Side-chain choices in a minibinder against a GHKL domain

A site made of an exposed β-strand beside a helix poses two chemical problems at once. The strand's backbone needs hydrogen-bond partners, while the nearby side chains, some hydrophobic and some charged, need a complementary surface. The target, a GHKL domain-containing protein from Lactiplantibacillus plantarum, presented such a site to a 78-residue minibinder.

Target sequence: MVDVVRIVGNLLDNAIDAAKSTPDKQVTCAFNSLHETKEISVRNSTNKKLDVNKMFELGASTKGSQRGFGLSNVQQLVDRQKNFFLDVDSKNDRVIITLTILEEE

Starting binder sequence: NEKREEERTGTIRFEDGLSADVTFRFTREGEREVLELTPRIVPSPSNPEIDESFESYLRFVRSLLLLFLLYFLYIYSN

This is the structural model for those sequences.
């Protein structure tokens, strides 16, 4: 539970930071539950498509960028739980980051 | 009995006359349940083009979104 709050909090902070520079200023948080799978998605408007692989690598290796540390922290928290999975779906006008939690009971 | 959708909007008013509209949409299809929360900060009537209010008020709404998320997870975890 604590790790989920930290993960989603960081996703929301990232979404707010990105969306504030767009005309739409759109942020949406969704919870999706089906059987043994729970998903938490954070969607935000953006001005440009993001290179997902490059963003995570730059955030992890780039010094001096305070705003990039949120996504690096998310990856660390997700990696602590073997049933947590993170997905990023980026297009020119919106980004969706989804935390998936598999529960096998 | 196949698909059920509900949509409601609540409004949070701040002391300076600004407000946040939070729309939630609940969808149920069989065993799949989806809750979506969409905040929208309503611009100040005196200066509707100033974008600086978005970040300050959405940070407050962020706490409410997290609280609703925790409540939803408690219900569906128990």
């Amino acid at each position: 539970m604590v790790d989920v709050v930290r993960i989603v909090g960081n996703l929301l902070d990232n979404a707010i930071d990105a969306a504030k520079s767009t005309p739409d200023k759109q942020v949406t948080c969704a919870f999706n539950s089906l059987h043994e799978t729970k998903e938490i998605s954070v969607r935000n408007s953006t001005n440009k498509k993001l290179d997902v692989n490059k963003m995570f690598e730059l955030g992890a290796s780039t010094k001096g960028s305070q705003r990039g540390f949120g996504l690096s922290n998310v990856q660390q928290l997700v990696d602590r739980q073997k049933n947590f999975f993170l997905d990023v779906d980026s297009k020119n006008d919106r980004v969706i980051i989804t935390l998936t939690i598999l529960e096998e009971e | 009995n196949e698909k059920r959708e509900e949509e409601r909007t609540g409004t949070i008013r701040f002391e300076d006359g600004l407000s946040a509209d939070v729309t939630f949409r609940f969808t149920r299809e069989g065993e799949r349940e989806v809750l979506e929360l969409t905040p929208r900060i309503v611009p100040s009537p005196s200066n509707p083009e100033i974008d600086e209010s978005f970040e300050s008020y959405l940070r407050f709404v962020r706490s409410l979104l997290l609280l609703f998320l925790l409540y939803f997870l408690y219900i569906y975890s128990n």

The binder's third strand initially paired with the target strand around Cys29 to Ser33, while its helix lay against target Val8, Leu12, Ile16 and Phe31. Residues below belong to the binder unless assigned to the target. All structures and binding outcomes were computed, and none was measured.

The first mutant carried tyrosine in place of Arg32, a strand residue resting on target Leu34. With this mutation, the binder was predicted to underperform the starting design. No reliable bound structure emerged to show why.

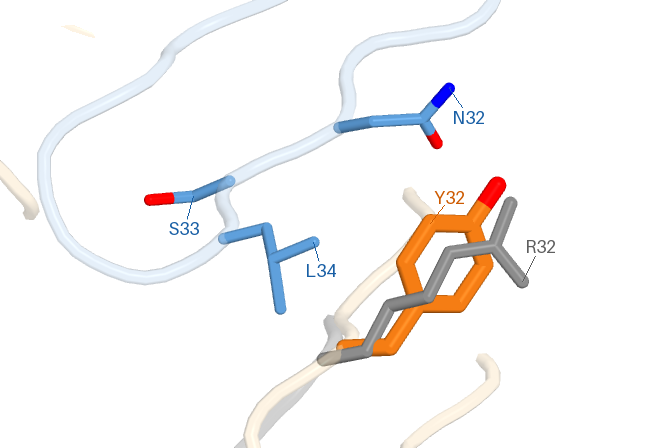
Tyrosine (orange) in place of Arg32 (gray), with target Asn32, Ser33 and Leu34 in blue. In every panel, a dashed line is a polar contact in that particular model; a bond that most other predictions lack is treated as absent in the text.

Next came aspartate in place of Glu36, which lay on the strand against target Ala30. Here the mutation lowered predicted binding. The binder's placement was uncertain, but since the charge was conserved, side-chain length or aspartate's poor strand propensity may have mattered.

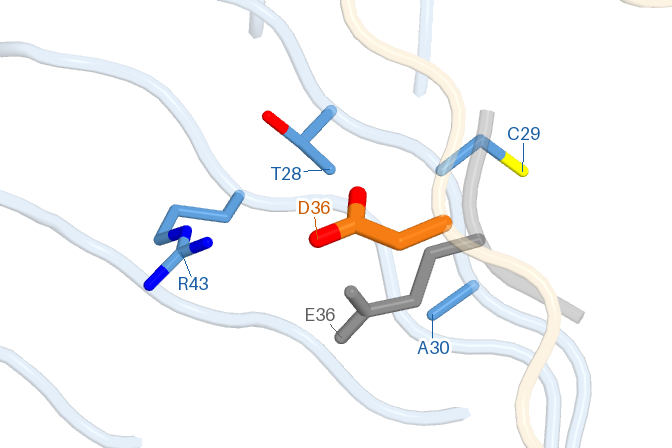
Aspartate in place of Glu36, near target Thr28, Ala30 and Arg43.

Tryptophan in place of the same Glu36 was combined with asparagine in place of Leu58, a helix residue touching target Ile16 and Val27. The pair weakened modelled binding. No dependable complex resulted, and either added bulk or lost hydrophobicity could have been responsible.

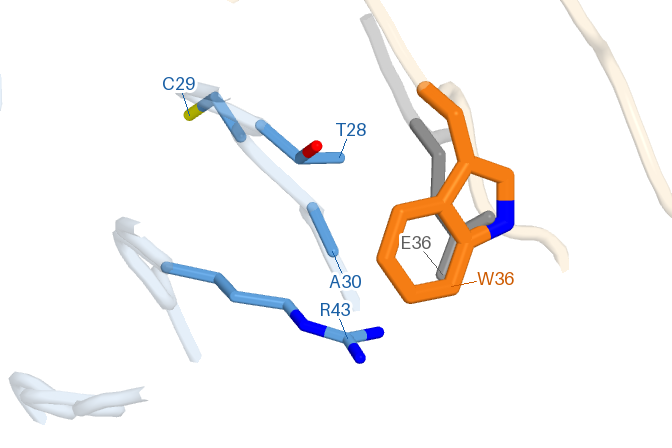
Tryptophan in place of Glu36, near target Thr28, Ala30 and Arg43.

Aspartate in place of Leu35, whose backbone paired with target Phe31, accompanied isoleucine in place of Leu70, a helix contact for target Met1 and Val5. With both present, the binder was predicted to fall behind the starting design. It could not be positioned reliably. A charge near an aromatic patch was plausibly costly, though neither mutation was tested alone.

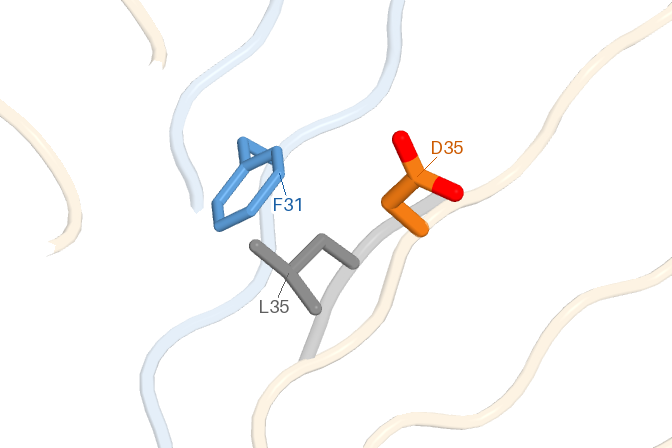
Aspartate in place of Leu35, beside target Phe31.

Glutamate in place of Leu37 altered the strand residue whose backbone bonded to target Cys29. Here computed binding fell. The bound arrangement was unresolved, so a penalty for burying charge remained conjecture.

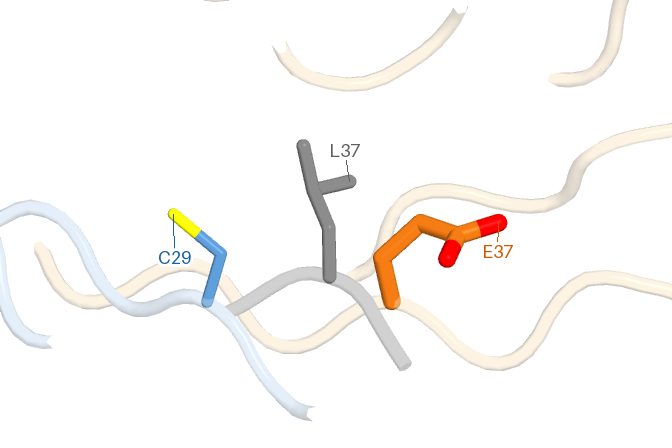
Glutamate in place of Leu37, beside target Cys29.

Further along the strand came valine in place of Pro39, which only grazed target Val27. This mutation greatly strengthened predicted binding and was carried forward. Val39 formed a backbone hydrogen bond with target Val27, and Ile41 formed another with target Lys25, although Asp51 lost its salt bridge to that lysine. Proline lacks an amide hydrogen and disrupts strands, so strand-favoring valine probably allowed the pairing to extend.

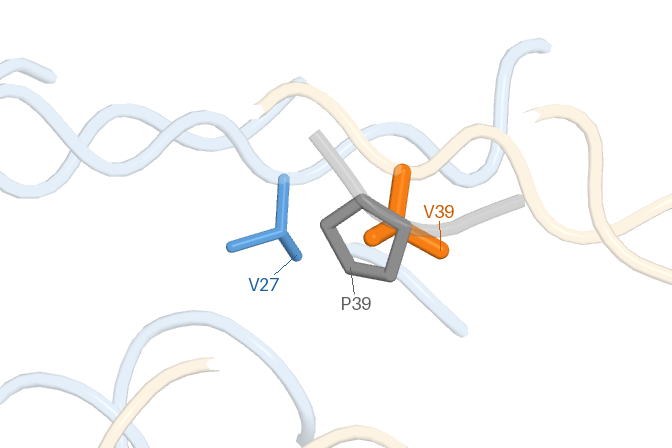
Valine in place of Pro39, beside target Val27.

Leucine in place of Val39, the new partner of target Val27, was joined by methionine in place of Leu73, a helix residue touching target Val4, Phe31 and Lys38. So altered, the binder was predicted to underperform the best design so far. The backbone bond survived, but Met73 retained only target Phe31. Thinner packing or leucine's lower strand preference could have contributed.

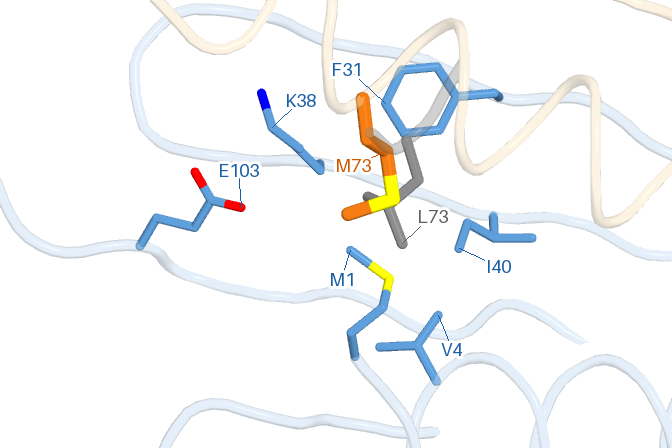
Methionine in place of Leu73, near target Val4, Phe31 and Lys38.

On the helix, phenylalanine in place of Arg62 came with tyrosine in place of Leu70. The arginine had touched target Ile16 and formed a salt bridge with target Asp13, while the leucine had met target Val5. Here the mutations reduced expected binding. Phe62 lay against target Leu12 and Val27, and Tyr70 merely brushed target Met1, suggesting that the rings did not repay the lost charge pairing and packing.

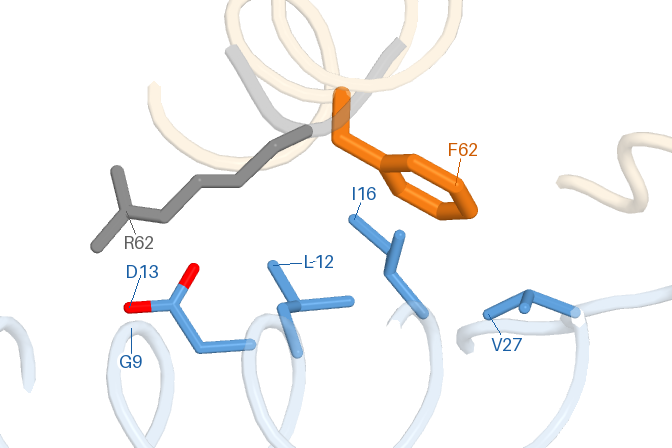
Phenylalanine in place of Arg62, near target Leu12, Asp13, Ile16 and Val27.

Threonine in place of Glu31, a loop residue skimming target Ser33 and Leu34, was paired with phenylalanine in place of Leu37, the backbone partner of target Cys29. Together they sharply weakened predicted binding. The backbone bond persisted and the loop contacts stayed faint, so the contacts did not explain so large a loss.

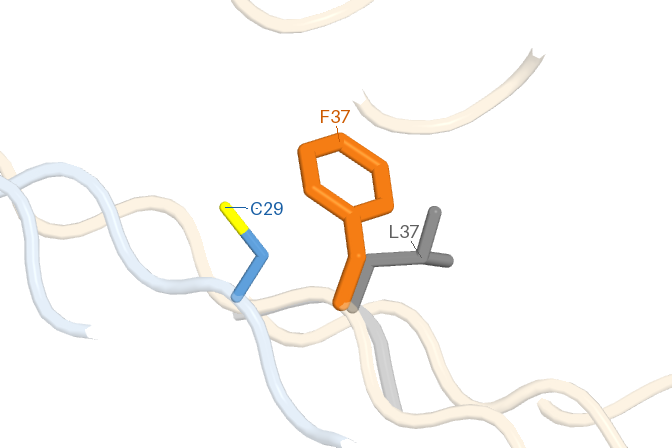
Phenylalanine in place of Leu37, beside target Cys29.

Another mutant had phenylalanine in place of Val39, opposite target Val27. With this ring present, the binder was predicted to trail the best design so far. The backbone bond again held, suggesting that compact, β-branched valine suited the position better than larger side chains did.

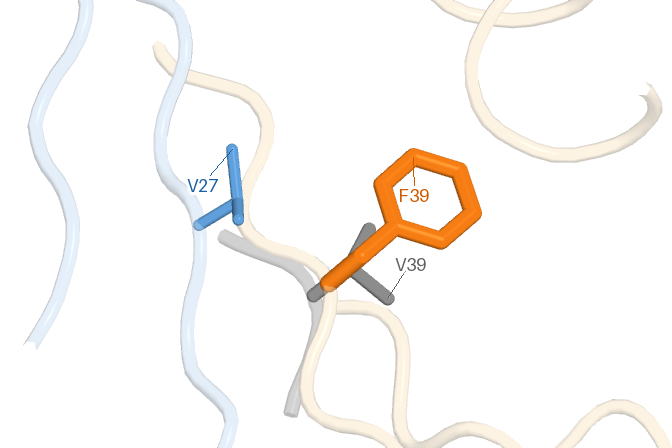
Phenylalanine in place of Val39, beside target Val27.

Tryptophan in place of Glu36, the neighbor of target Ala30, was then tested alone. Here it lowered computed binding steeply. No trustworthy complex was obtained, but the loss evidently needed no accompanying change at Leu58.

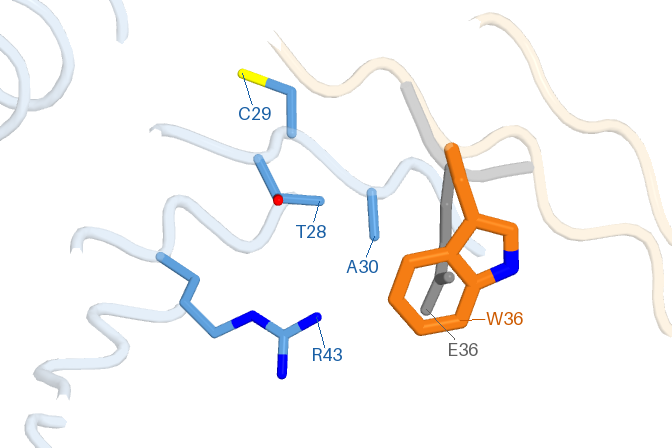
Tryptophan in place of Glu36, with target Thr28, Cys29, Ala30 and Arg43.

Arginine in place of Glu31 reversed a loop charge in light contact with target Ser33 and Leu34. The mutation weakened modelled binding. Arg31 hydrogen-bonded to target His35, but Ile41 lost packing against target Lys25, as did Tyr76 against target Lys38. Those distant losses may have outweighed the new bond.

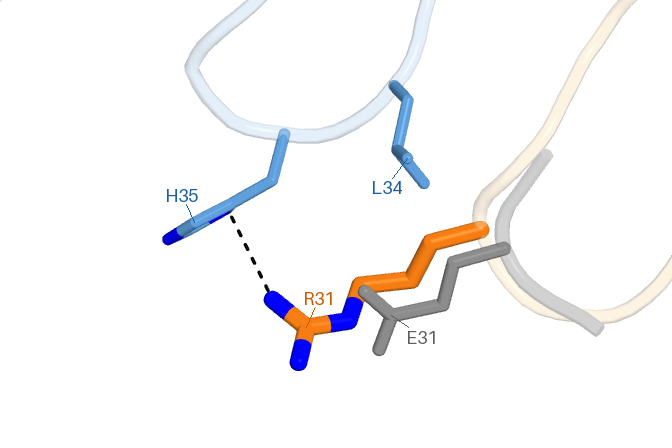
Arginine in place of Glu31, near target Leu34 and His35.

Tryptophan in place of Arg32, which now hydrogen-bonded to target Asn32 and touched target Leu34, accompanied isoleucine in place of Phe68, a helix residue just reaching target Cys29. With both, the binder was predicted to fall far below the best design so far. Its placement was unreliable. The earlier tyrosine result hinted that losing Arg32 contributed, though the effects were not separated.

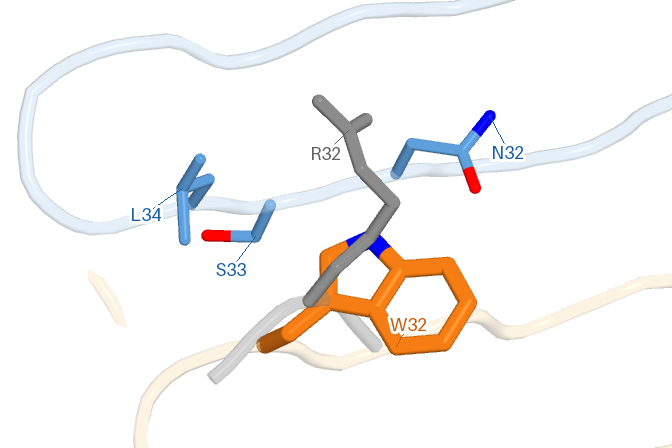
Tryptophan in place of Arg32, near target Asn32, Ser33 and Leu34.

Alanine in place of Leu35 shortened the strand residue paired with target Phe31. Here predicted binding rose greatly, and the mutation was kept alongside Val39. The backbone bond remained, Leu69 gained packing against target Ala30 and Phe31, and Arg40 bonded to the backbone of target Asp24. The smaller side chain probably made room for the binder's helix to settle against the target strand.

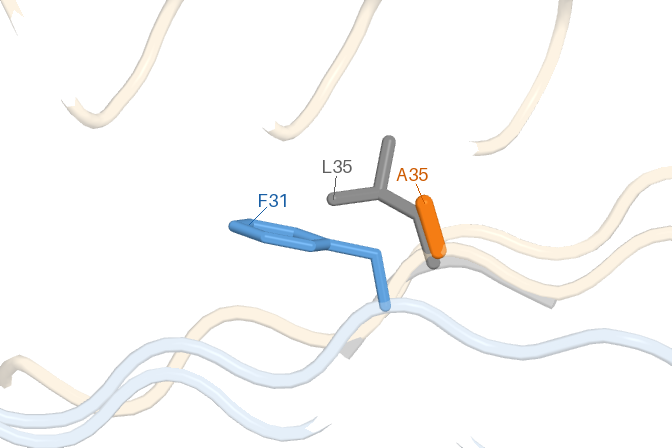
Alanine in place of Leu35, beside target Phe31.

Glycine in place of Ala35 removed the remaining methyl group opposite target Phe31. This weakened expected binding. The backbone pairing held, but Leu69 left target Phe31, and Arg32 and Arg40 lost their hydrogen bonds to target Asn32 and Asp24. Glycine's flexibility may have loosened the strand.

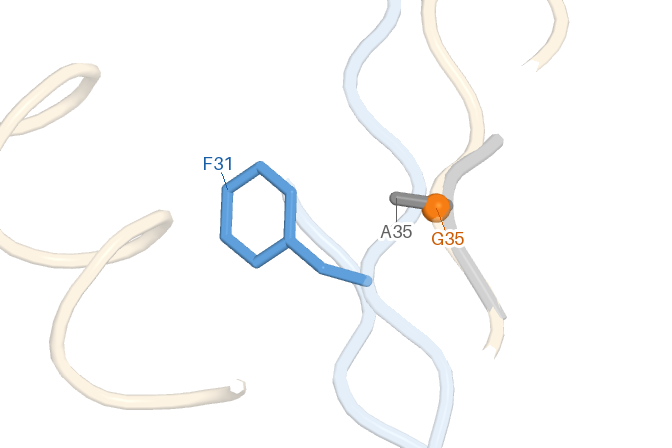
Glycine in place of Ala35, beside target Phe31.

Valine in place of Glu33 and leucine in place of Ile41 changed the backbone partners of target Ser33 and Lys25, respectively. Ile41 had also touched target Ile16. With this pair, the binder was predicted to outperform the best design so far, and both were retained. The backbone bonds remained, Leu41 lay against target Lys20 and Lys25, and Val61 reached target Ile16. Valine's strand preference or leucine's fit along the lysines' hydrocarbon stems could have helped, but neither was isolated.

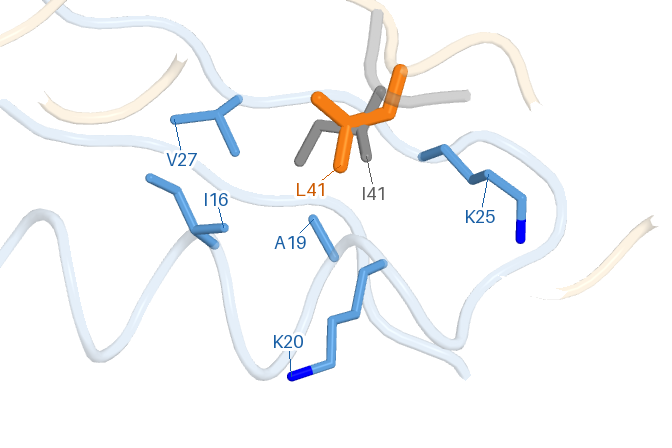
Leucine in place of Ile41, near target Ile16, Lys20 and Lys25.

Aspartate in place of Glu31 shortened a side chain that by now touched and hydrogen-bonded to target His35. Here computed binding stayed about level, and the mutation was not adopted. Asp31 kept the contact without the bond, which therefore seemed to contribute little.

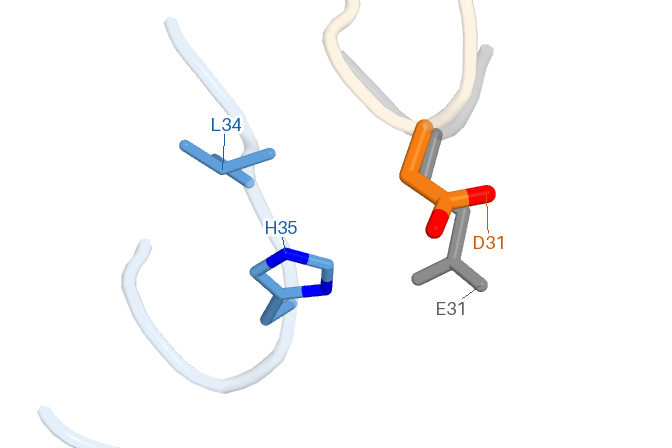
Aspartate in place of Glu31, near target Leu34 and His35.

Aspartate in place of Glu31, beside target His35, was also combined with threonine in place of Val61, a helix contact for target Ile16. The pair left predicted binding essentially unchanged and was not kept. Both residues still touched their partners, with threonine probably tolerated because it resembles valine in shape.

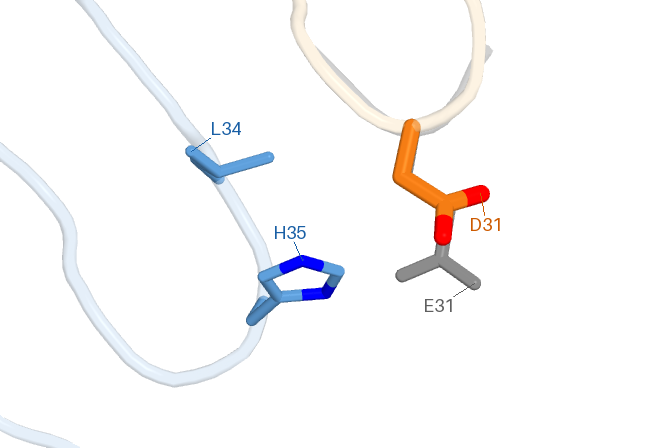
Aspartate in place of Glu31, shown with target Leu34 and His35.

Isoleucine in place of Leu69 altered a helix residue set against target Cys29, Ala30, Phe31 and Ile40. With this isomer, the binder roughly matched the best design so far in predicted binding, and leucine stayed. Ile69 added target Val8, while Leu73 lost target Met1 and Val4, perhaps an even exchange.

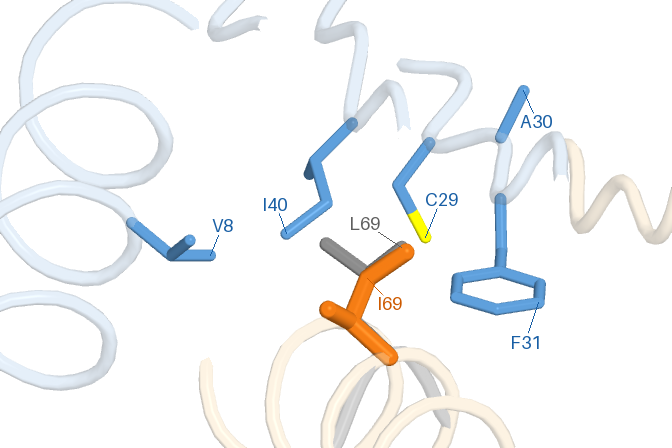
Isoleucine in place of Leu69, near target Val8, Cys29, Phe31 and Ile40.

The best design overall carried Val33, Ala35, Val39 and Leu41. Its interface was modelled with confidence, and its predicted binding ranked far above that of the starting design.

Final binder sequence: NEKREEERTGTIRFEDGLSADVTFRFTREGERVVAELTVRLVPSPSNPEIDESFESYLRFVRSLLLLFLLYFLYIYSN

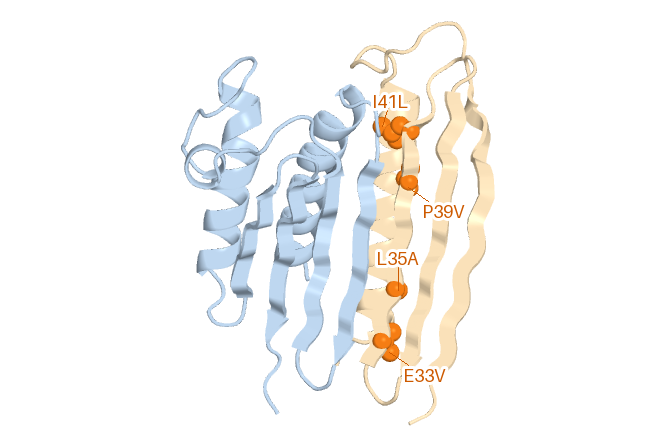
The final complex, with the target pale blue, the binder pale orange and side chains differing from the start as orange spheres.

The predictions favored an unbroken binder strand whose positions 33, 35, 37, 39 and 41 paired with the backbone of target Ser33, Phe31, Cys29, Val27 and Lys25. The clearest preferences were for small alanine at 35 and β-branched valine at 39. Alongside, the favored helix covered the target's hydrophobic patch with Leu65, Leu66, Leu69 and Leu73, and offered Arg62 to target Asp13. Conservative changes were tolerated at 31, 61 and 69.

The predictions disfavored proline or an aromatic ring at 39, leucine or glycine at 35, glutamate at 37 and arginine at 31. Arg32 and Glu36 fared better than every replacement tried, and every mutant that introduced an aromatic residue, alone or with another change, lost predicted binding.